User: The target is Enhancer of rudimentary homolog from Naegleria.

Target sequence: MSKGHSILLVQFEKSAQSRTYFDYESVSEMADGVCKLFERSLKKINSSKSKVQYSVADLHDWIDRLTDITCLTFKDAAYIPHDRDWIKKTVYNHLKKTVEKANKSNNNNN

Starting antibody Fv, numbered sequentially along each chain: VH: EVQLQQSGAELVRPGASVKLSCTASGFTYTDQYMHWVKQRPEQGLEWIGRIMPRSGLIEYDPSFQGKATITADTSSNTAYLELSSLTSEDTAVYYCTRGIRRYSAIMEYWGQGTSVTVSS VL: DIQMTQSPASLSASVGETVTITCRASGNFFPTFAWYQQKQGKSPQLLVYNDDILADGVPSRFSGSGSGTQYSLKINSLQPEDFGSYYCQHKAFGSPVTFGGGTKLEVK

Predicted starting complex, target first:
């Protein structure tokens, strides 16, 4: 199993039938996957609006409402479990890095 | 054990600015949204906005854009609310609150409130 | 923009009665919901969050219910310490936190 392979365990609703999992090749891909799940939920409700603006605070509020969420990351021949708070922080850091990368490319600072 | 301690009452003149503070102590989790809530005499609660102190993420109610500025200092566990261009409409008690650990938008802990009086 | 309609605005009741306060929101996009009690001269205190979870130390005579756009707070067998003001709170995605207009519960 490759380093950084991540398994996201989610229960969307109170019903156990809403339990599922997603697997990703890296923590960065997992973080992007969480953002995409939220965006899909926004589009489902706002189908007539192609553009839906949201803040990181909105994303955190959405993660709060999920019945359950856990991430397992592969490191040193084992999967390490991470809780909701870790996932919220990881997604924030992912979005922050995306903005910083765009700014460096524009500025040609290195 | 858990406390939100707010700064003391303010008596200010119209057109001035005021900066209120709220210091958090006793929490086992250090990064959570802090909210500010306004209550005018004999009126209900109005949400002003919130900040996630470490990241600096801020959300305001649109009606407080340009009136309120929320900041935080993580080294002192203190959130601030600055109110500008004060009028009699700003006379109120201002509460700081902290979200419950699981649900950032639900206000579990409330400070004692800071009374601001704008005399005109 | 979420509009909160809380009713009734005031309510007179006797100790031992059961009362119900309602709150309606204009939107229901993944809402977070709460009820707060404020006694005269005091800070608000959390009573119930989401639809039915009692905050620590809140007596079981308080109960919440509802979903989506409509929520109720029920107080069974009123006690003297229950008189005061009650506020609902709603937070939907993309909108600010919004409070209901309040319900003043007075002794009859």
């Amino acid at each position: 199993m490759s380093k950084g392979h991540s398994i996201l365990l989610v229960q969307f609703e109170k019903s156990a039938q809403s339990r599922t999992y997603f697997d990703y090749e890296s923590v960065s891909e997992m973080a992007d996957g969480v953002c995409k799940l939220f965006e899909r939920s926004l589009k489902k409700i706002n189908s007539s609006k192609s553009k839906v603006q949201y803040s990181v605070a909105d994303l955190h509020d959405w993660i709060d409402r999920l019945t359950d969420i856990t991430c397992l990351t592969f490191k040193d021949a084992a999967y390490i479990p991470h809780d909701r708070d870790w996932i919220k922080k990881t997604v924030y850091n992912h979005l922050k890095k995306t903005v910083e990368k765009a700014n460096k490319s524009n500025n040609n600072n290195n | 054990e858990v406390q939100l301690q707010q700064s003391g009452a303010e008596l200010v003149r119209p057109g001035a600015s005021v900066k209120l503070s709220c210091t958090a102590s006793g929490f086992t989790y250090t990064d959570q949204y802090m909210h500010w809530v306004k209550q005018r005499p004999e009126q209900g609660l109005e949400w002003i906005g919130r900040i996630m102190p470490r990241s600096g993420l801020i959300e305001y109610d649109p009606s407080f854009q340009g009136k309120a500025t929320i900041t935080a200092d993580t080294s002192s566990n203190t959130a601030y609310l600055e109110l500008s261009s004060l009028t009699s409409e700003d006379t109120a008690v201002y509460y700081c609150t902290r979200g419950i650990r699981r649900y950032s938008a639900i206000m579990e802990y409330w400070g004692q409130g800071t009374s601001v009086t704008v005399s005109s | 923009d979420i509009q909160m309609t809380q009713s009734p605005a005031s309510l007179s009741a006797s100790v031992g009665e059961t009362v119900t306060i309602t709150c309606r929101a204009s939107g229901n996009f993944f809402p977070t919901f709460a009820w707060y009690q404020q006694k005269q001269g005091k800070s608000p205190q959390l009573l119930v969050y989401n639809d039915d979870i009692l905050a620590d130390g809140v007596p079981s005579r308080f109960s919440g219910s509802g979903s989506g756009t409509q929520y109720s707070l029920k107080i069974n067998s009123l006690q003297p310490e229950d008189f005061g003001s009650y506020y609902c709170q709603h937070k939907a995605f993309g909108s600010p936190v919004t409070f209901g207009g309040g319900t003043k519960l007075e002794v009859k």

Advisor: All structures and outcomes here are computed predictions, so real binding may differ.

User: Do heavy-chain Arg101Ala and light-chain Phe93Tyr and Gly94Thr together strengthen binding?

Advisor: No, predicted binding gets far weaker. In the starting design, our first parent, Arg101 forms a salt bridge with target Asp85, Phe93 rests against target Phe38, and the Gly94 backbone hydrogen-bonds to target Asp58. The new design has no reliable pose, and the loss cannot be pinned on one substitution.

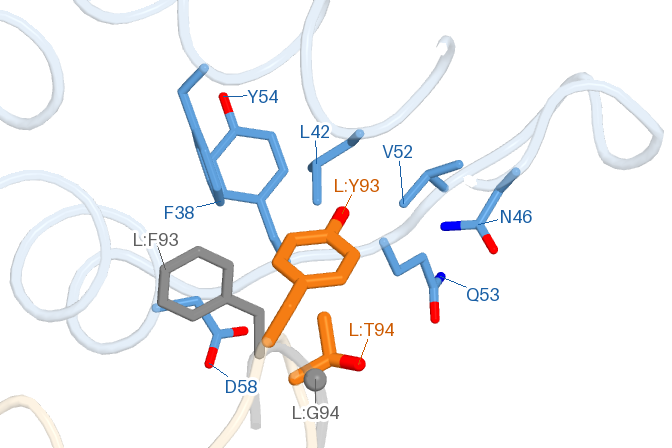
Light-chain Phe93Tyr and Gly94Thr are overlaid on the parent's pose near target Phe38 and Asp58, with old side chains gray, new ones orange and target residues blue. Dashes in these pictures mark polar contacts in a single prediction; the discussion ignores those that don't recur across predictions.

User: Suppose someone swaps in heavy-chain Arg102His. Is that an upgrade?

Advisor: No, a large predicted downgrade. Arg102 hydrogen-bonds to the backbone of target Asp64 and Leu66, and lies against target Arg84 despite their like charges. The histidine design cannot be placed confidently, but its shorter side chain probably fails to reach those backbone groups.

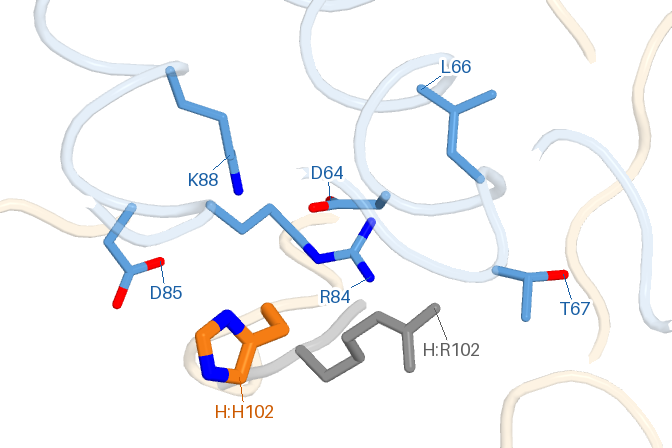
Heavy-chain Arg102His is shown with target Asp64, Leu66 and Arg84.

User: Say what heavy-chain Gln32Glu and Tyr103Arg with light-chain Phe93Ile do to the interaction.

Advisor: They are predicted to loosen it. In the parent, Gln32 has no steady contact, Tyr103 leans on target Asp64, and Phe93 meets target Phe38. The new pose is uncertain, so the contacts do not reveal which substitution hurts.

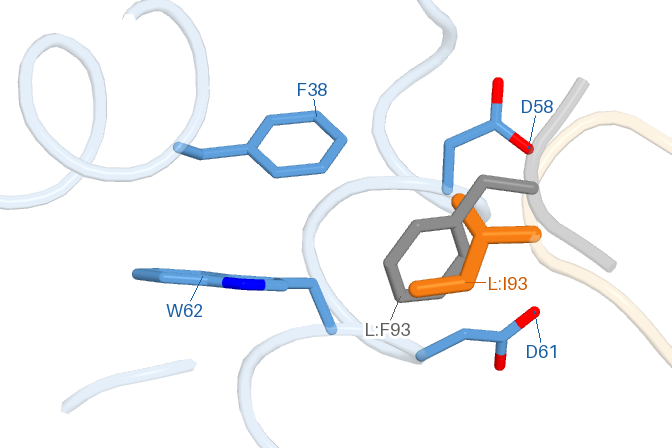
Light-chain Phe93Ile is shown with target Phe38, Asp58 and Trp62.

User: Where does a design with heavy-chain Arg102Leu and Tyr103Phe plus light-chain Phe30Tyr land relative to the parent?

Advisor: Below it in predicted binding, with no dependable pose. Leucine cannot make the side-chain hydrogen bonds of Arg102. Position 103, beside target Asp64, loses a hydroxyl, while position 30, against target Ser41, Ile45 and Trp62, gains one. Any of these could contribute.

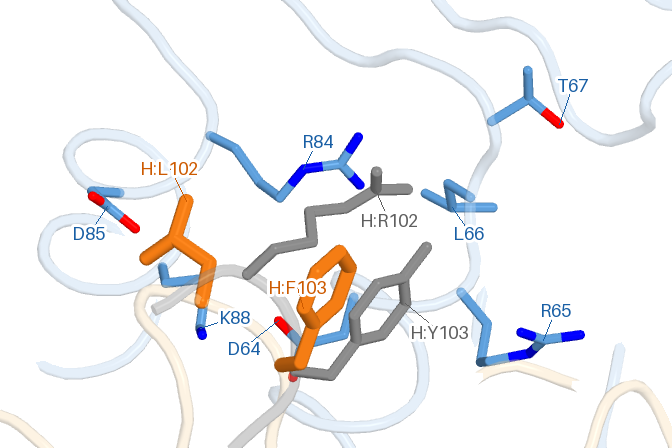
Heavy-chain Arg102Leu and Tyr103Phe are overlaid on the parent's pose near target Asp64, Leu66 and Arg84.

User: Do heavy-chain Leu57Met and Arg101Gln with light-chain Phe29Leu strengthen binding?

Advisor: No, predicted binding stays about the same, and the parent is kept. Met57 covers target Val56 and Tyr92 as leucine does, and Gln101 replaces the salt bridge to target Asp85 with a hydrogen bond. Leu29 keeps target Ile45 but loses Leu42, while light-chain Phe30 leaves target Trp62. The retained contacts apparently suffice.

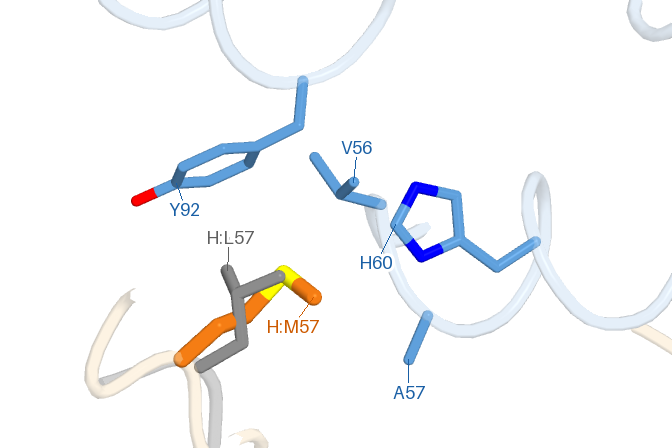
Heavy-chain Leu57Met is shown with target Val56 and Tyr92.

User: Suppose we take heavy-chain Tyr103Glu and Ala105Pro with light-chain Phe29Leu. Is that an upgrade?

Advisor: Yes, a predicted upgrade, and this design becomes the parent. Pro105 presses against target Asp61, which alanine only grazes. Leu29 touches target Ile45 and Asn46 instead of Leu42 and Ile45, while Glu103 gives up target Asp64 without finding a steady partner.

Heavy-chain Ser104 shifts its hydrogen bonding from target Asp64 to Asp61, and heavy-chain Leu57 and Arg102 gain packing. Light-chain Pro31 and Lys91 lose their links to target Arg65 and Asp61, respectively. Proline may steady the heavy-chain CDR3 loop, but its contribution is not isolated.

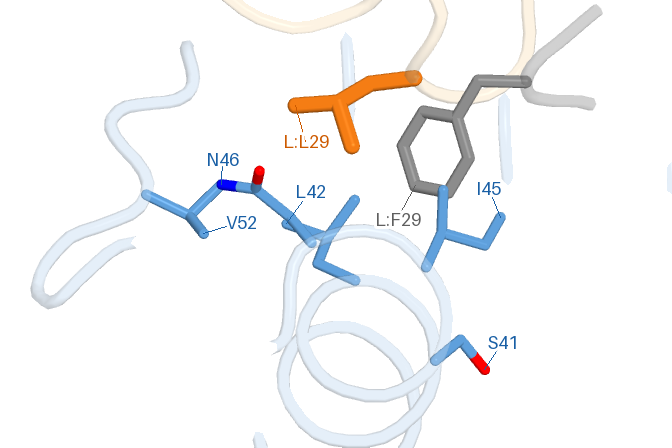
Light-chain Phe29Leu is shown with target Leu42, Ile45 and Asn46.

User: Say what light-chain Phe93Arg does to the interaction.

Advisor: It greatly loosens the modelled interaction, leaving no trustworthy pose. In this parent, Phe93 nestles among target Phe38, Asp58, Asp61, Trp62 and Arg65. Despite the nearby acids, a long, charged side chain probably suits this partly hydrophobic site poorly.

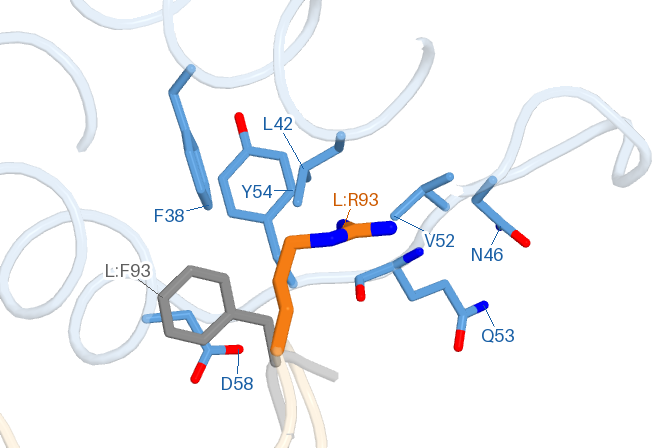
Light-chain Phe93Arg is overlaid on the parent's pose near target Phe38, Leu42 and Asp58.

User: Where does light-chain Phe30Trp land relative to the parent?

Advisor: Below it, by prediction. Phe30 fits against target Ser41, Leu42, Ile45 and Trp62. Tryptophan keeps most of that, but trades target Leu42 for packing against Arg65, which light-chain Phe93 stops touching. The larger ring seems to fit this hydrophobic patch less well.

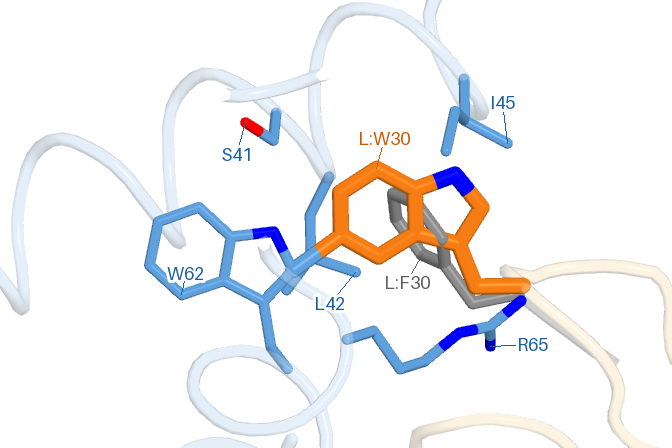
Light-chain Phe30Trp is shown with target Leu42, Ile45, Trp62 and Arg65.

User: Does heavy-chain Tyr33Asp strengthen binding?

Advisor: No, binding is expected to get much weaker. Tyr33 lies against target Ala57 and hydrogen-bonds to target His60. No clear pose emerges with aspartate, which likely sacrifices the ring's packing while bringing negative charge toward an already acidic helix.

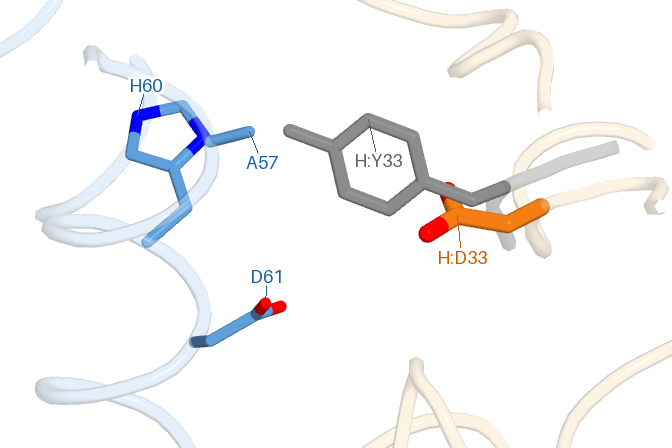
Heavy-chain Tyr33Asp is shown with target Ala57, His60 and Asp61.

User: Suppose light-chain Thr32Glu goes in. Is that an upgrade?

Advisor: No, a steep computed downgrade. Thr32 only brushes target Arg65. Glutamate might look like a natural partner for that arginine, but the design has no convincing pose. Repulsion from nearby target Asp61 is one possible reason.

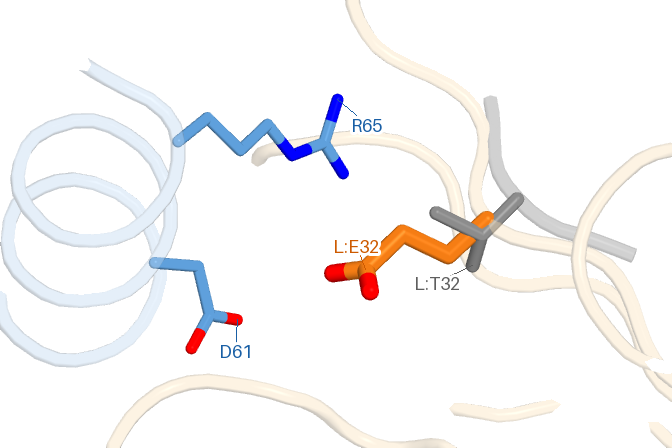
Light-chain Thr32Glu is overlaid on the parent's pose near target Asp61 and Arg65.

User: Say what heavy-chain Arg102His with light-chain Asn28Arg and Phe30Glu does to the interaction.

Advisor: The combination sharply loosens the predicted interaction, and its pose is unresolved. Asn28 scarcely reaches target Ile45, but Arg102 bonds to the target backbone and Phe30 covers the hydrophobic patch. Arg102His is already damaging alone in an earlier parent, and a charge on that patch plausibly adds to the cost.

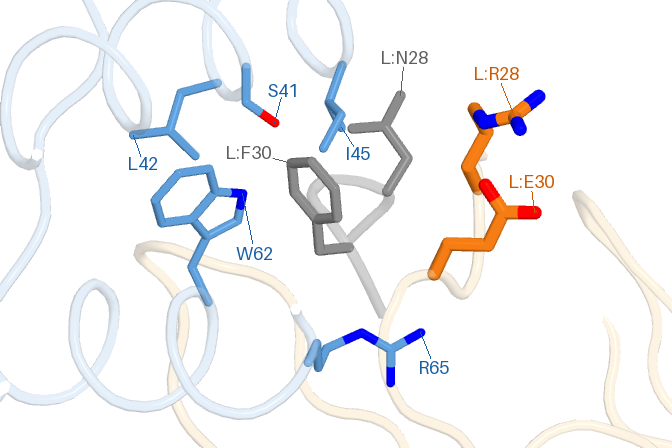
Light-chain Phe30Glu and Asn28Arg are shown with target Leu42, Ile45 and Trp62.

User: Where does light-chain Phe93Val land relative to the parent?

Advisor: Above it in predicted binding, so it becomes the parent. Valine keeps target Phe38 and Asp58, adds Leu42, and releases Asp61, Trp62 and Arg65. Light-chain Phe30 now reaches target Phe38, the light-chain Pro31 backbone regains its hydrogen bond to target Arg65, and light-chain Thr32 settles against that arginine. A compact hydrophobic residue may give the neighboring loop room to fit.

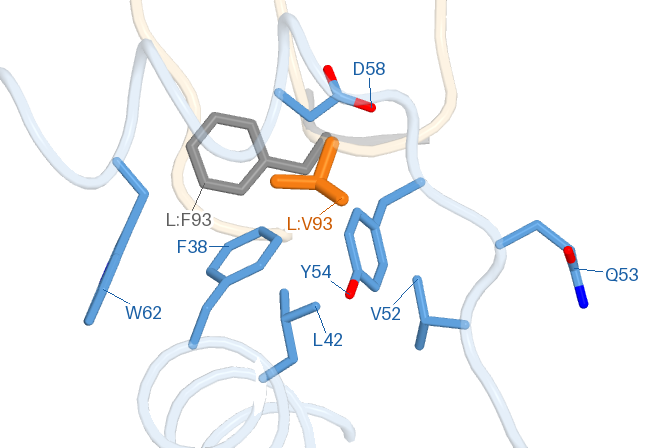
Light-chain Phe93Val is shown with target Phe38, Leu42 and Asp58.

User: Do heavy-chain Arg54Glu and Ser55Thr with light-chain Thr32Tyr strengthen binding?

Advisor: Yes, they strengthen predicted binding, and all three pass into the parent. Arg54 has no steady partner, whereas Glu54 forms a salt bridge with target Lys89. Thr55 touches target Tyr92 as serine does. Where Thr32 simply rests on target Arg65, Tyr32 lies along target Asp61 and Arg65, hydrogen-bonding to the former's backbone and to the latter. Heavy-chain Arg102 loses its packing with target Arg84. The new polar contacts probably help, though their shares cannot be separated.

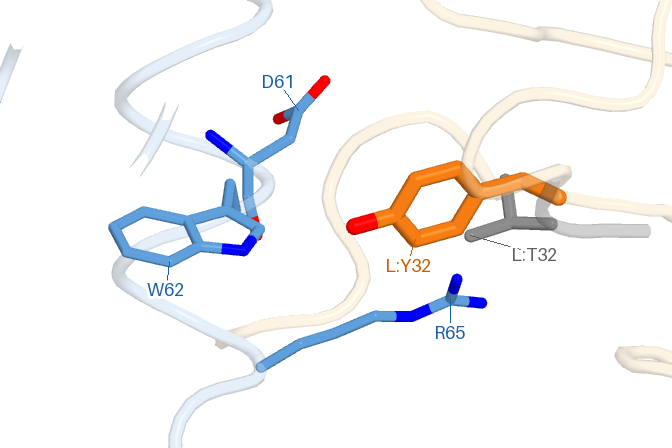
Light-chain Thr32Tyr is shown with target Asp61, Trp62 and Arg65.

User: Suppose someone swaps in heavy-chain Tyr33Trp. Is that an upgrade?

Advisor: No, more of a wash in the predictions, so the parent stays. Tryptophan keeps the contact with target Ala57 but loses the hydrogen bond to His60, while heavy-chain Leu57 shifts from target Ala57 to His60. Given the aspartate result, an aromatic ring seems more important here than that bond.

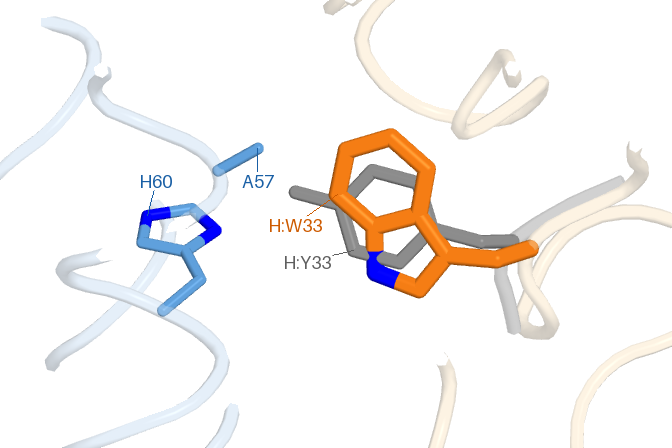
Heavy-chain Tyr33Trp is shown with target Ala57 and His60.

User: Say what heavy-chain Thr55Ile, Leu57Trp and Arg102Val do to the interaction.

Advisor: They loosen the modelled interaction. Ile55 adds contact with target Lys89, while Trp57 keeps target Val56 and Tyr92 but loses Ala57. Val102 only skims target Asp64 and Arg65, without arginine's bonds to the backbone, and light-chain Tyr32 loses its hydrogen bond to target Arg65. Removing Arg102 is a plausible cause, though not isolated here.

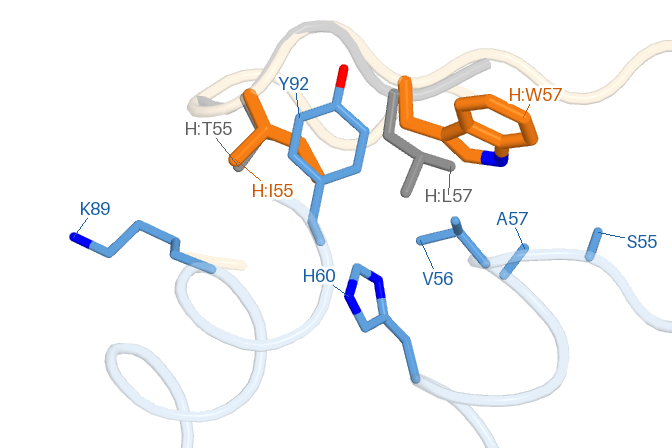
Heavy-chain Leu57Trp and Thr55Ile are shown with target Val56, Lys89 and Tyr92.

User: Where does a design with heavy-chain Tyr33Trp and Met52Tyr plus light-chain Pro31Ser land?

Advisor: On par in predicted binding, and the parent is retained. Trp33 touches target Ala57 and His60, this time keeping the hydrogen bond. Tyr52 also reaches that histidine, whereas methionine has no steady contact, and Ser31 preserves the backbone bond to target Arg65. However, heavy-chain Arg102 and light-chain Tyr32 lose hydrogen bonds to target Leu66 and Arg65, respectively, perhaps cancelling the gains.

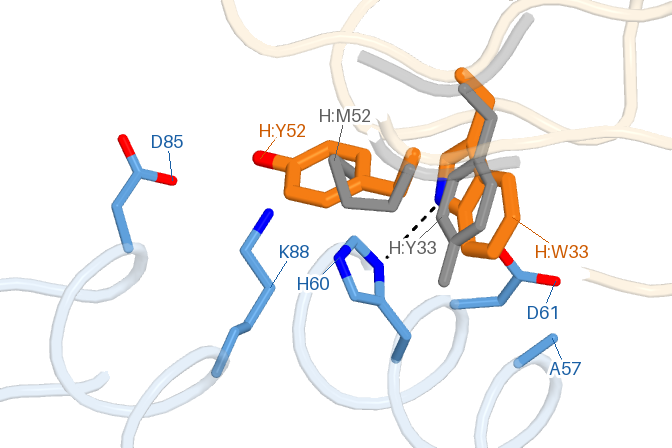
Heavy-chain Tyr33Trp and Met52Tyr are shown with target Ala57 and His60.

User: Do heavy-chain Glu103Asn and Ser104Asn with light-chain Val93Pro strengthen binding?

Advisor: No, predicted binding gets far weaker. In the current parent, Glu103 has a salt bridge to target Arg65 and Ser104 hydrogen-bonds to target Asp61; both asparagines make only glancing contact. Pro93 keeps valine's partners. Heavy-chain Tyr33, Glu54 and Thr55 also lose interactions with target His60, Lys89 and Tyr92, suggesting a disturbance that spreads beyond the substituted loops.

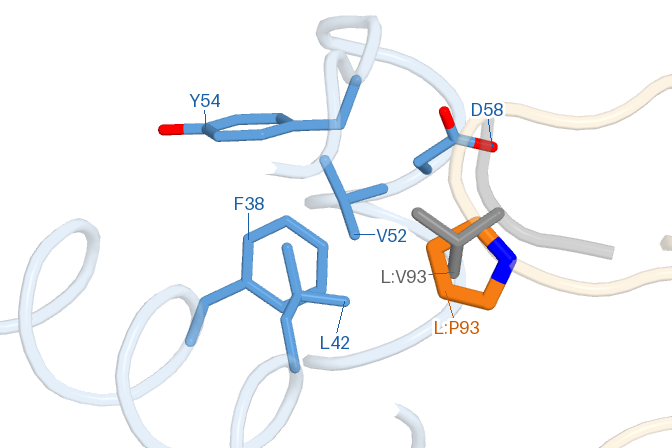
Light-chain Val93Pro is shown with target Phe38, Leu42 and Asp58.

User: Suppose we take heavy-chain Thr55Met with light-chain Phe30Leu and Lys91Asn. Is that an upgrade?

Advisor: No, a large predicted downgrade. Met55 adds contacts with target His60 and Lys89, but Leu30 misses target Ser41 and Trp62, and Asn91 forfeits the salt bridge to target Asp58. Heavy-chain Arg102 also loses its bond to the backbone of target Asp64. These losses apparently outweigh even a new salt bridge between light-chain Asp51 and target Arg65.

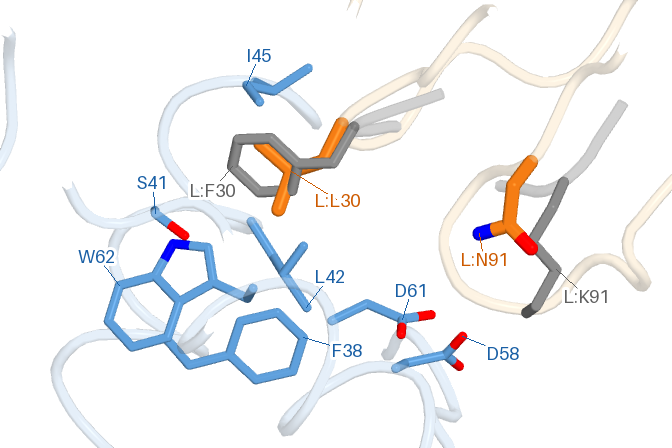
Light-chain Phe30Leu and Lys91Asn are shown with target Ser41, Asp58 and Trp62.

User: Which design is best overall?

Advisor: The one carrying heavy-chain Arg54Glu, Ser55Thr, Tyr103Glu and Ala105Pro with light-chain Phe29Leu, Thr32Tyr and Phe93Val. It is predicted to bind far better than the start, with a confidently modelled interface.

Its sequence: VH: EVQLQQSGAELVRPGASVKLSCTASGFTYTDQYMHWVKQRPEQGLEWIGRIMPETGLIEYDPSFQGKATITADTSSNTAYLELSSLTSEDTAVYYCTRGIRRESPIMEYWGQGTSVTVSS VL: DIQMTQSPASLSASVGETVTITCRASGNLFPYFAWYQQKQGKSPQLLVYNDDILADGVPSRFSGSGSGTQYSLKINSLQPEDFGSYYCQHKAVGSPVTFGGGTKLEVK

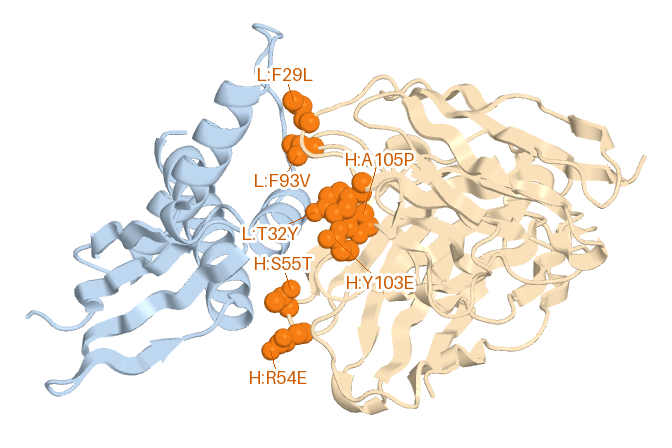
The whole final complex shows the target in pale blue, the binder in pale orange and the substituted side chains as orange spheres.

User: What does this target want from a binder?

Advisor: The predictions favor well-sized hydrophobic side chains on the patch around target Phe38, Leu42, Ile45 and Trp62: phenylalanine at light-chain 30 and valine at light-chain 93. They also favor an aromatic ring at heavy-chain 33 against target Ala57, and leucine or perhaps methionine at heavy-chain 57 against target Val56 and Tyr92.

Among polar contacts, they favor heavy-chain Arg102 for the backbone of target Asp64 and Leu66, since every design replacing it falls behind. With support only from combined substitutions, they pair heavy-chain Glu54 with target Lys89, light-chain Lys91 with target Asp58, heavy-chain Ser104 and Pro105 with target Asp61, and heavy-chain Glu103 and light-chain Tyr32 with target Arg65.

They argue against tryptophan at light-chain 30, arginine at light-chain 93, aspartate at heavy-chain 33 and glutamate at light-chain 32. On this surface of mixed charges, an opposite charge nearby is not enough to justify a charged substitution.